# Fitting a minibinder along a FluMu protein helix

The surface this binder covers is a long strip of helix, with leucines and valines down the middle and charged side chains along the edges. It belongs to the Mu-like prophage FluMu N-terminal domain-containing protein from Gammaproteobacteria.

Target sequence, possibly one domain of the protein: MEKVIDITAKRDGFRRAGLVHSDKTQTYPLSRFTKEQLEQLKSEPMLVVAIRNANDQPSGQSDELYQQVKLLTDLLDGERKKNSELTAGLDAERQKVTDLTAELKAERQKVTDLTADLEAERQKAADVATQQDAAQSTKKGK

Starting minibinder, 88 residues long: SADDDPNASPLEKELSRSQQETRRIERALLEAMVKVKVYEGIPAAMATGDPEYASVDFVTTAAYGYVRPTLPSFTRADVRALVKLFLQ

Modelled complex:
């Protein structure tokens, strides 16, 4: 009876032994591959390889298991990406807080200094006006 | 505003501009501080399986405590409004 090889990749599009492998089981005649290619395929941890007689039933349990492993792997990768994006966003906002806090401190000091300068200018103007009123009153009395 | 008053002295105009810049920085800082607490709450809820860590009430309490020492002019209600916006 003719022998066949079932090949299922753990990730769709995985390249090995000159082929792009599907995450759905593909069946080939065993004669399709050289001895070297068969050793590469059998030794690859990303491929599930089963050699059987052509009239044997393919392993449906292996296909279901690889679909579940693929689903769980995709879910884990999705959660890791979300965590990475949240971490990057958090780091960026913390840096903004650091930068804006320093900028705020500097600007508050500037307001404090300007307020003091303005009050000093107003006091000088008030003092001059008082001296001029006193001088004017003395001049009138004379 | 003294910045728009043609009779304001140069010092009065400079003070008004600096006061306006202070308010701009305060608003930007408020938003950043609230976002920090929102972004902290989401992973905490995910890690513990307890959605309370990303609730409006929990995040508002944390964010207001963070904001108040630096930005005492903003109220808890101001912070809560931003928390609700960022949690959408």
């Amino acid at each position: 009876m003719e022998k066949v090889i079932d090949i299922t990749a753990k990730r769709d599009g995985f390249r090995r032994a000159g082929l792009v492998h599907s995450d759905k089981t593909q069946t080939y005649p065993l004669s399709r591959f050289t001895k070297e290619q068969l050793e590469q395929l059998k030794s690859e941890p990303m491929l599930v390889v089963a050699i059987r007689n052509a009239n044997d039933q393919p392993s449906g349990q292996s296909d279901e298991l690889y679909q579940q492993v693929k689903l769980l792997t995709d879910l884990l990768d999705g959660e890791r990406k979300k965590n990475s994006e949240l971490t990057a966003g958090l780091d960026a906002e913390r840096q903004k807080v650091t930068d804006l806090t320093a900028e705020l401190k500097a600007e508050r000091q500037k307001v404090t200094d300007l307020t003091a300068d303005l009050e000093a200018e107003r006091q000088k103007a008030a003092d001059v006006a008082t001296q001029q009123d006193a001088a004017q009153s003395t001049k009138k009395g004379k | 505003s003294a910045d728009d008053d043609p009779n304001a002295s140069p010092l009065e105009k400079e003070l008004s501009r600096s006061q306006q810049e202070t308010r701009r920085i305060e608003r930007a800082l408020l938003e950043a501080m609230v976002k920090v607490k929102v972004y902290e709450g989401i992973p905490a809820a995910m890690a513990t399986g307890d959605p309370e860590y990303a609730s409006v009430d929990f995040v508002t309490t944390a964010a207001y405590g963070y904001v108040r020492p630096t930005l005492p002019s903003f109220t808890r209600a101001d912070v809560r409004a931003l928390v609700k916006l960022f949690l959408q």

The binder lays its first helix along the strip, from binder L11 near target L118 to binder P43 near target L86. Nothing here is measured in a lab: the structures are predictions, and each effect is judged by a computed score. Every mutant is compared with its parent, the best design so far.

## E12I

What happens when isoleucine replaces a glutamate near the start of the binder's first helix? E12I is predicted to be harmless. Binder E12 rests against target L118 and forms a salt bridge with target R122. Isoleucine keeps the leucine contact but cannot pair with arginine, so the bridge seems dispensable, or else is offset by hydrophobic packing. The parent stays.

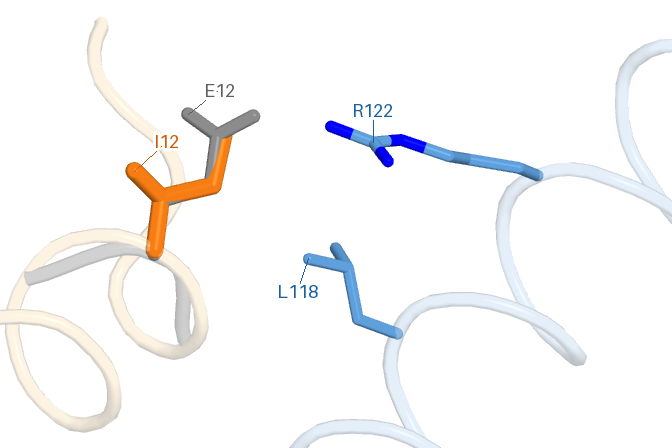
E12I beside target L118 and R122, with the old side chain in gray, the new one in orange and target residues in blue. In every panel, a dashed line is a polar contact in that particular model; the text goes by what most predictions agree on, which may be fewer bonds.

## E14R and E21K

What if two binder glutamates turn positive? With E14R and E21K, computed binding goes up. Position 14 touches target L114 either way. Binder E21 sits close to the like charge of target E103, whereas K21 forms a salt bridge with target E107, although it also nears target K110. A better match to this acidic patch is a plausible cause, but neither mutation is tested alone. Both carry forward.

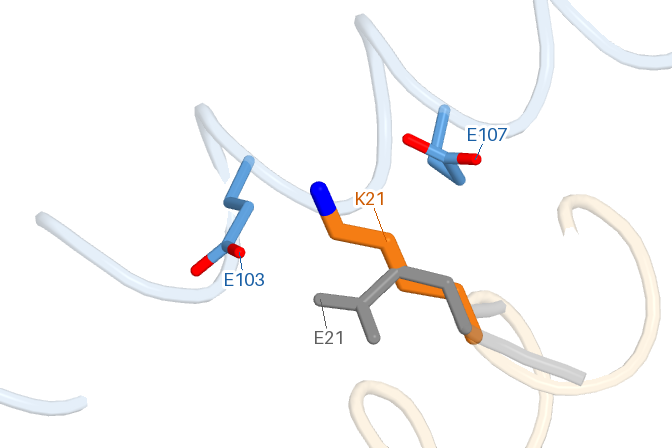
E21K with target E103 and E107.

## M33V

How does valine compare with methionine in the middle of the interface? M33V scores below the parent. Both side chains touch target V97, and the mutant also brings binder Y66 against that residue, so no lost contact explains the drop. Perhaps the short, branched valine fills the space less well or suits the helix less. M33 stays.

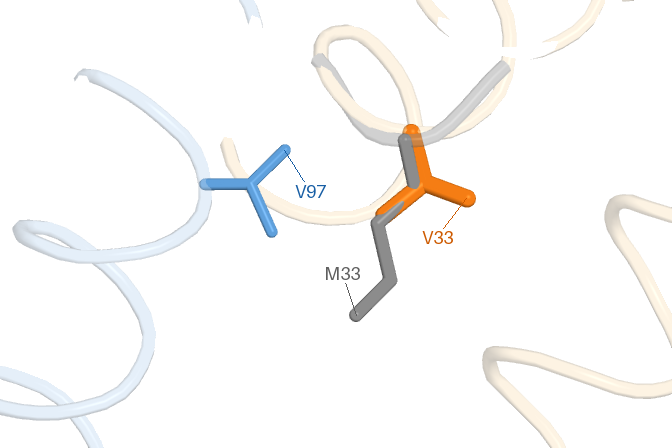
M33V with target V97.

## L15S and V36T

What do hydroxyl groups do at two hydrophobic positions? L15S with V36T is expected to reduce affinity sharply. In the parent, binder L15 lies against target V111 and L114, while binder V36 meets target L90, E93 and R94. The mutant cannot be placed reliably on the target. Small polar side chains probably cover these patches poorly, though the blame cannot be divided between them. Neither is kept.

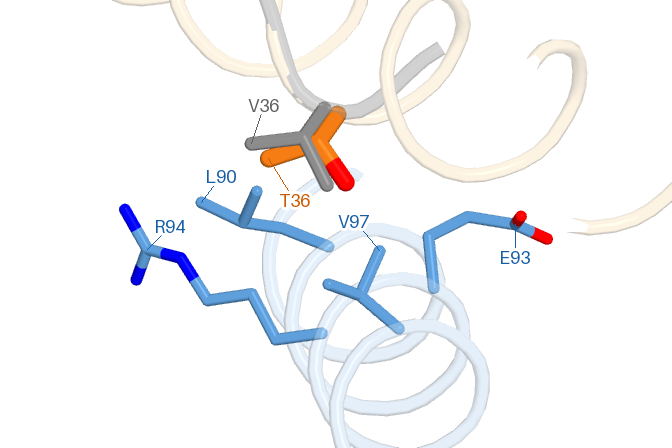
V36T with target L90, E93, R94 and V97.

## L11V

Does side chain length matter at binder position 11? L11V scores about level with the parent. Leucine contacts target D117 and L118, and valine keeps both while adding target E121. Elsewhere, binder K35 is no longer close to the like charge of target K96. This end of the interface appears to accept either hydrophobic residue, and the parent keeps L11.

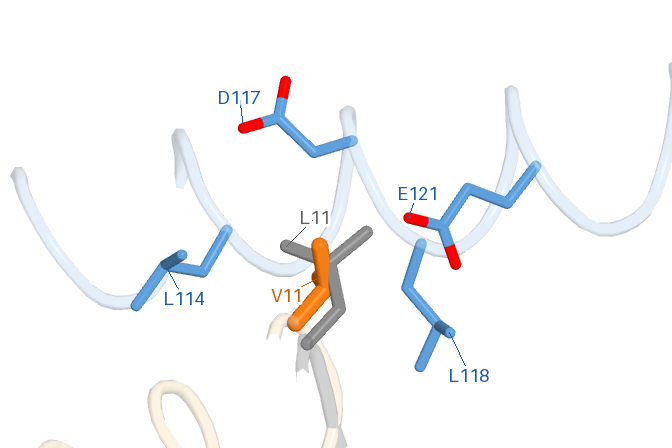
L11V with target L114, D117, L118 and E121.

## P43L

What does leucine do in place of proline at the other end of the helix? P43L is predicted to be helpful. In the parent, binder P43 only grazes target L86, while leucine settles against both N83 and L86. Its neighbors join in, with binder Y39 reaching target L86 and binder M46 reaching target N83.

Leucine offers more hydrophobic surface and supplies the backbone hydrogen bond donor that proline lacks. Either could help this stretch of helix lie against the target. L43 carries forward.

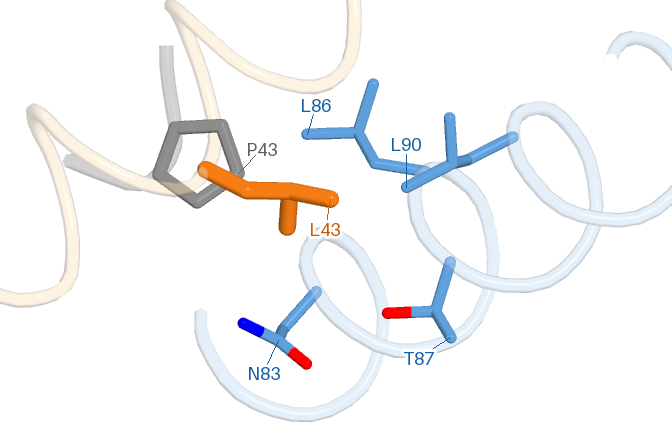
P43L with target N83, L86, T87 and L90.

## K35E and E40D

What comes of reversing one charge and shortening another side chain? K35E with E40D leaves computed binding about the same. Binder position 35 still touches target E93, now with a like charge. At position 40, aspartate loses glutamate's contact with target L90 but holds the salt bridge to target R94. These charged positions seem to allow some latitude, and the parent is unchanged.

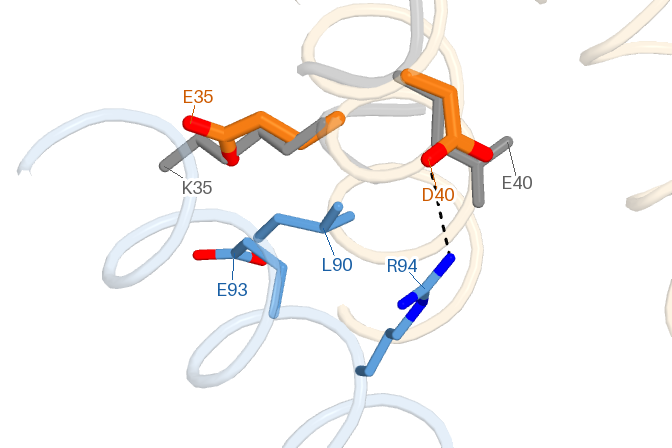
E40D and K35E with target L90, E93 and R94.

## Y39L

How does leucine compare with an aromatic ring at binder position 39? Y39L is far inferior by the score. Tyrosine spreads across target L86, G89, L90 and E93, whereas leucine reaches only L90. Glycine has no side chain, so G89 likely leaves a hollow that a broad ring can cover.

The mutant also gains a hydrogen bond from binder Y53 to target E79 and loses the backbone hydrogen bond between binder T70 and target R108. Y39 stays.

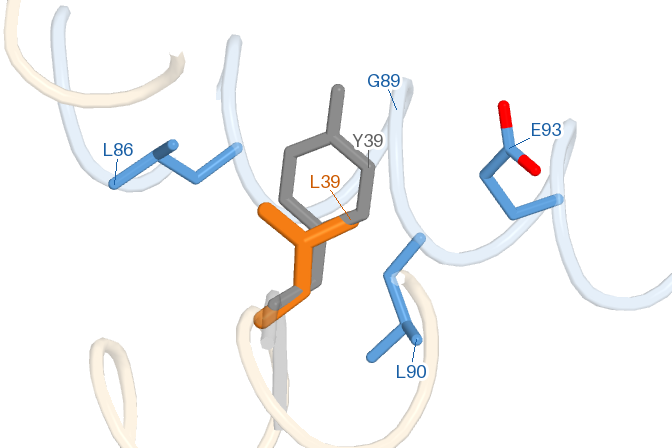
Y39L with target L86, G89, L90 and E93.

## R14P

What does a proline do early in the first helix? R14P is predicted to be harmless, although the binder takes up a different pose. Binder R14 leans on target L114, while proline finds no consistent partner. Proline often disturbs helices, and the contacts do not explain why the score holds. The parent keeps R14.

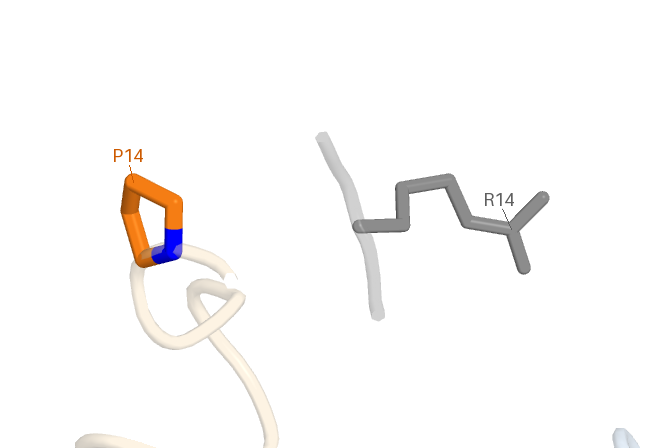
R14P with the old binder laid onto the new pose, and no target residue close enough to be drawn.

## L11V and E26D

What if L11V is paired with a shorter acid at position 26? With L11V and E26D, computed binding goes down steeply, and no reliable bound arrangement emerges. In the parent, binder L11 touches target D117 and L118, while binder E26 lies across target L104 and forms a salt bridge with target R108.

Because L11V alone is neutral in an earlier parent, suspicion falls on E26D. Aspartate keeps the charge but may be too short to serve both partners. Both mutations are dropped.

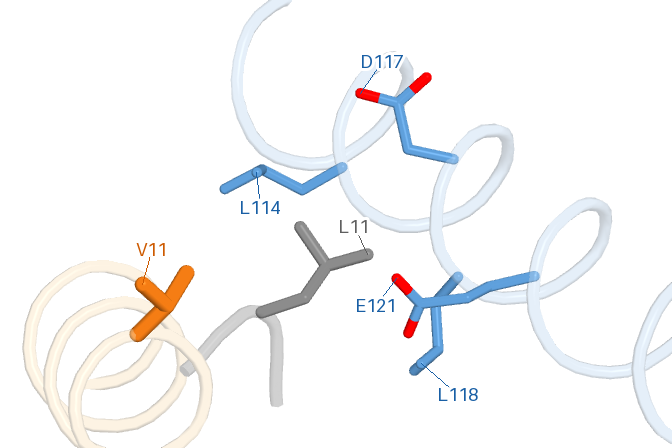
L11V with target L114, D117, L118 and E121, the mutant laid onto the parent's pose.

## S9D

Does a negative charge matter in the loop before the first helix? S9D makes no real difference to the score. Binder S9 only brushes target E121, and aspartate makes no lasting contact with the target. The position probably lies too far out to contribute much, and the parent stays.

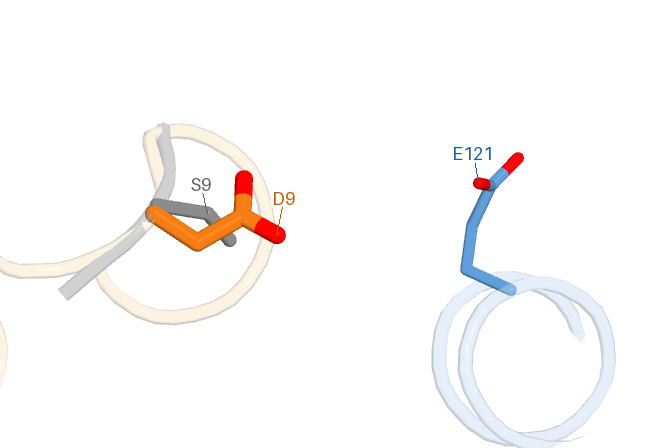
S9D with target E121.

## V36L and L43P

What happens when position 36 grows and position 43 returns to proline? V36L with L43P scores far below the parent. Binder L36 keeps target E93 and R94 but loses L90, and binder P43 keeps target L86 but loses N83. Binder Y39 also comes away from target L86, G89 and E93.

Undoing P43L presumably accounts for some of the loss, and the bulkier L36 may help unseat the tyrosine. Neither mutation is kept.

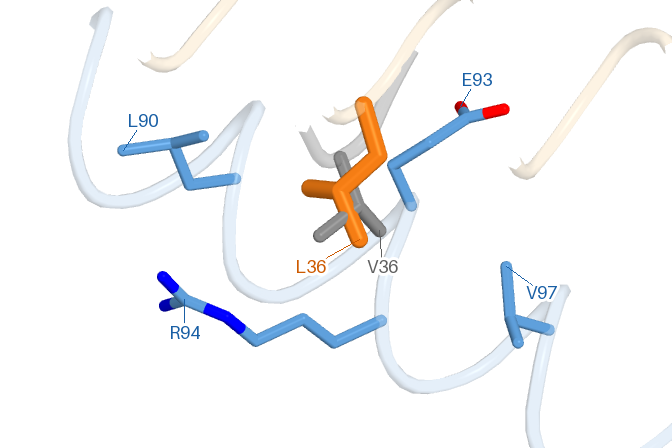
V36L with target L90, E93, R94 and V97.

## V36H and L43N

How do polar residues fare at the same two positions? V36H with L43N is predicted to be very harmful. Binder H36 touches target L90 and R94 but no longer E93, and N43 merely skims target L86 and L90. Binder E40 loses both target L90 and its bridge to R94, while binder M46 loses target N83. Polar groups may sit poorly on this leucine patch, though neither mutation is isolated. The parent stands.

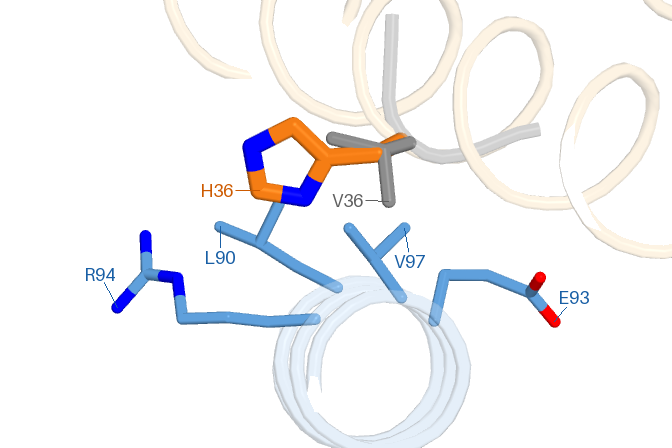
V36H with target L90, E93, R94 and V97.

## V36P and T70E

What about proline at position 36, together with glutamate in the binder's second helix? V36P with T70E is expected to leave affinity about unchanged. Of valine's partners, binder P36 retains only target E93, which binder Y39 now loses. Binder E70 gives up the backbone hydrogen bond to target R108 and makes only glancing contact with T101 and R108.

The contacts do not explain this tolerance, but it cautions against blaming position 36 alone for the earlier losses. The parent keeps V36 and T70.

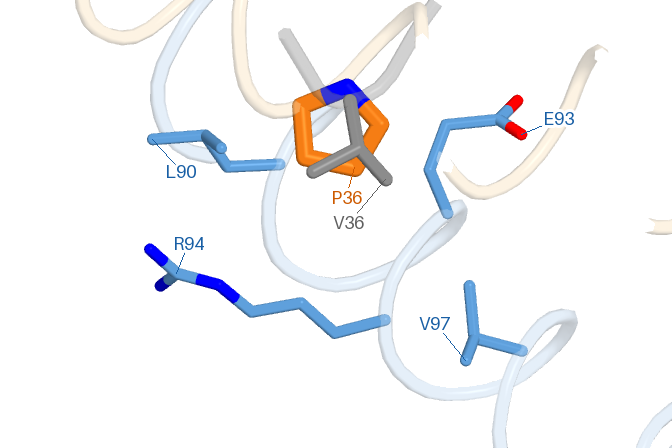
V36P with target L90, E93, R94 and V97.

## L15W and I42K

What do a tryptophan and a lysine do at opposite ends of the interface? L15W with I42K is expected to enhance affinity. Where binder L15 touches target V111 and L114, tryptophan covers L114, T115 and L118 and forms a hydrogen bond to T115. Binder K42 rests on target L86, which I42 hardly reaches in the parent. Binder M46 also picks up target E79, while binder K21 sits near the like charge of target K110.

Tryptophan's broad ring and NH group seem suited to leucines flanking a threonine, and lysine's long carbon stem can lie against a leucine. Either mutation may contribute, and both carry forward.

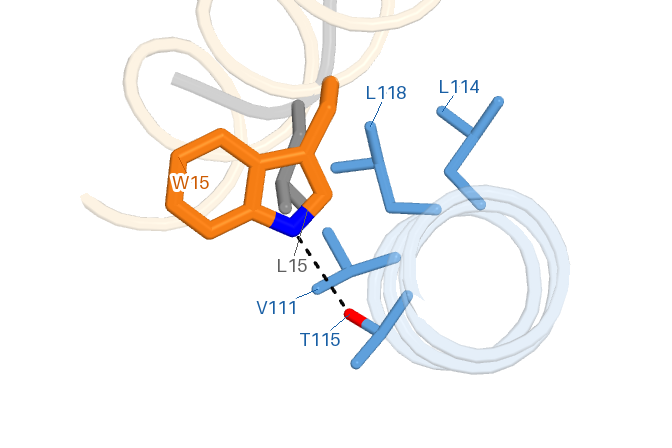
L15W with target V111, L114, T115 and L118.

## I25K and A32W

What do the same two residue types do in the center? I25K with A32W is far inferior by the score. In the parent, binder I25 nestles among target E103, L104 and E107, and binder A32 lightly touches target E93, K96, V97 and L100. The mutant has no trustworthy placement, so its contacts are unknown. Lysine might bury a charge against L104, and tryptophan might not fit where alanine does. Neither is kept.

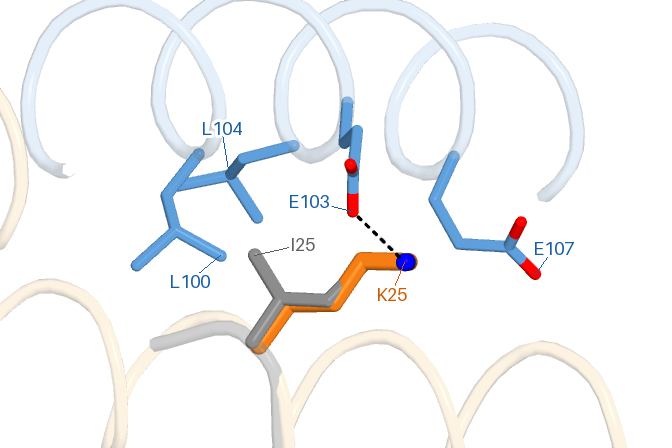
I25K with target L100, E103, L104 and E107, the mutant laid onto the parent's pose.

## The design with E14R, L15W, E21K, I42K and P43L

The best design overall carries these five mutations. It scores far above the start, and its interface is predicted with confidence.

Final sequence: SADDDPNASPLEKRWSRSQQKTRRIERALLEAMVKVKVYEGKLAAMATGDPEYASVDFVTTAAYGYVRPTLPSFTRADVRALVKLFLQ

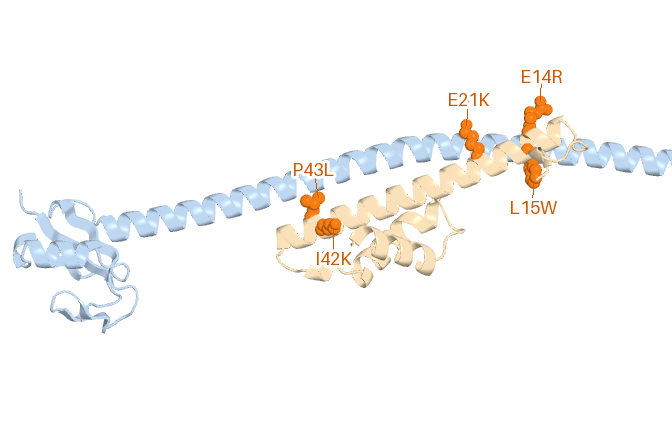
The whole final complex, with the target in pale blue, the binder in pale orange and side chains that differ from the start as orange spheres.

## What this target wants from a binder

The predictions favor a long helix that covers the target's hydrophobic strip from end to end. Single mutations give the clearest evidence: tyrosine over leucine at binder position 39, leucine over proline at 43, and methionine over valine at 33.

Paired mutations support, less directly, a large hydrophobic residue such as tryptophan at 15, along with lysine at 42. They also favor lysine at 21, facing target E107, along with arginine at 14. Binder position 26 appears to need glutamate's reach toward target L104 and R108. Positions 9, 11, 12, 35 and 40 tolerate the changes tried.

In the center, the predictions favor keeping binder I25 hydrophobic and A32 small. Valine is a reasonable default at 36, though it is never varied alone. The changes to avoid are shrinking the ring at 39, shortening the acid at 26, putting pairs of polar residues at 15 and 36 or at 36 and 43, and adding charge and bulk together at 25 and 32.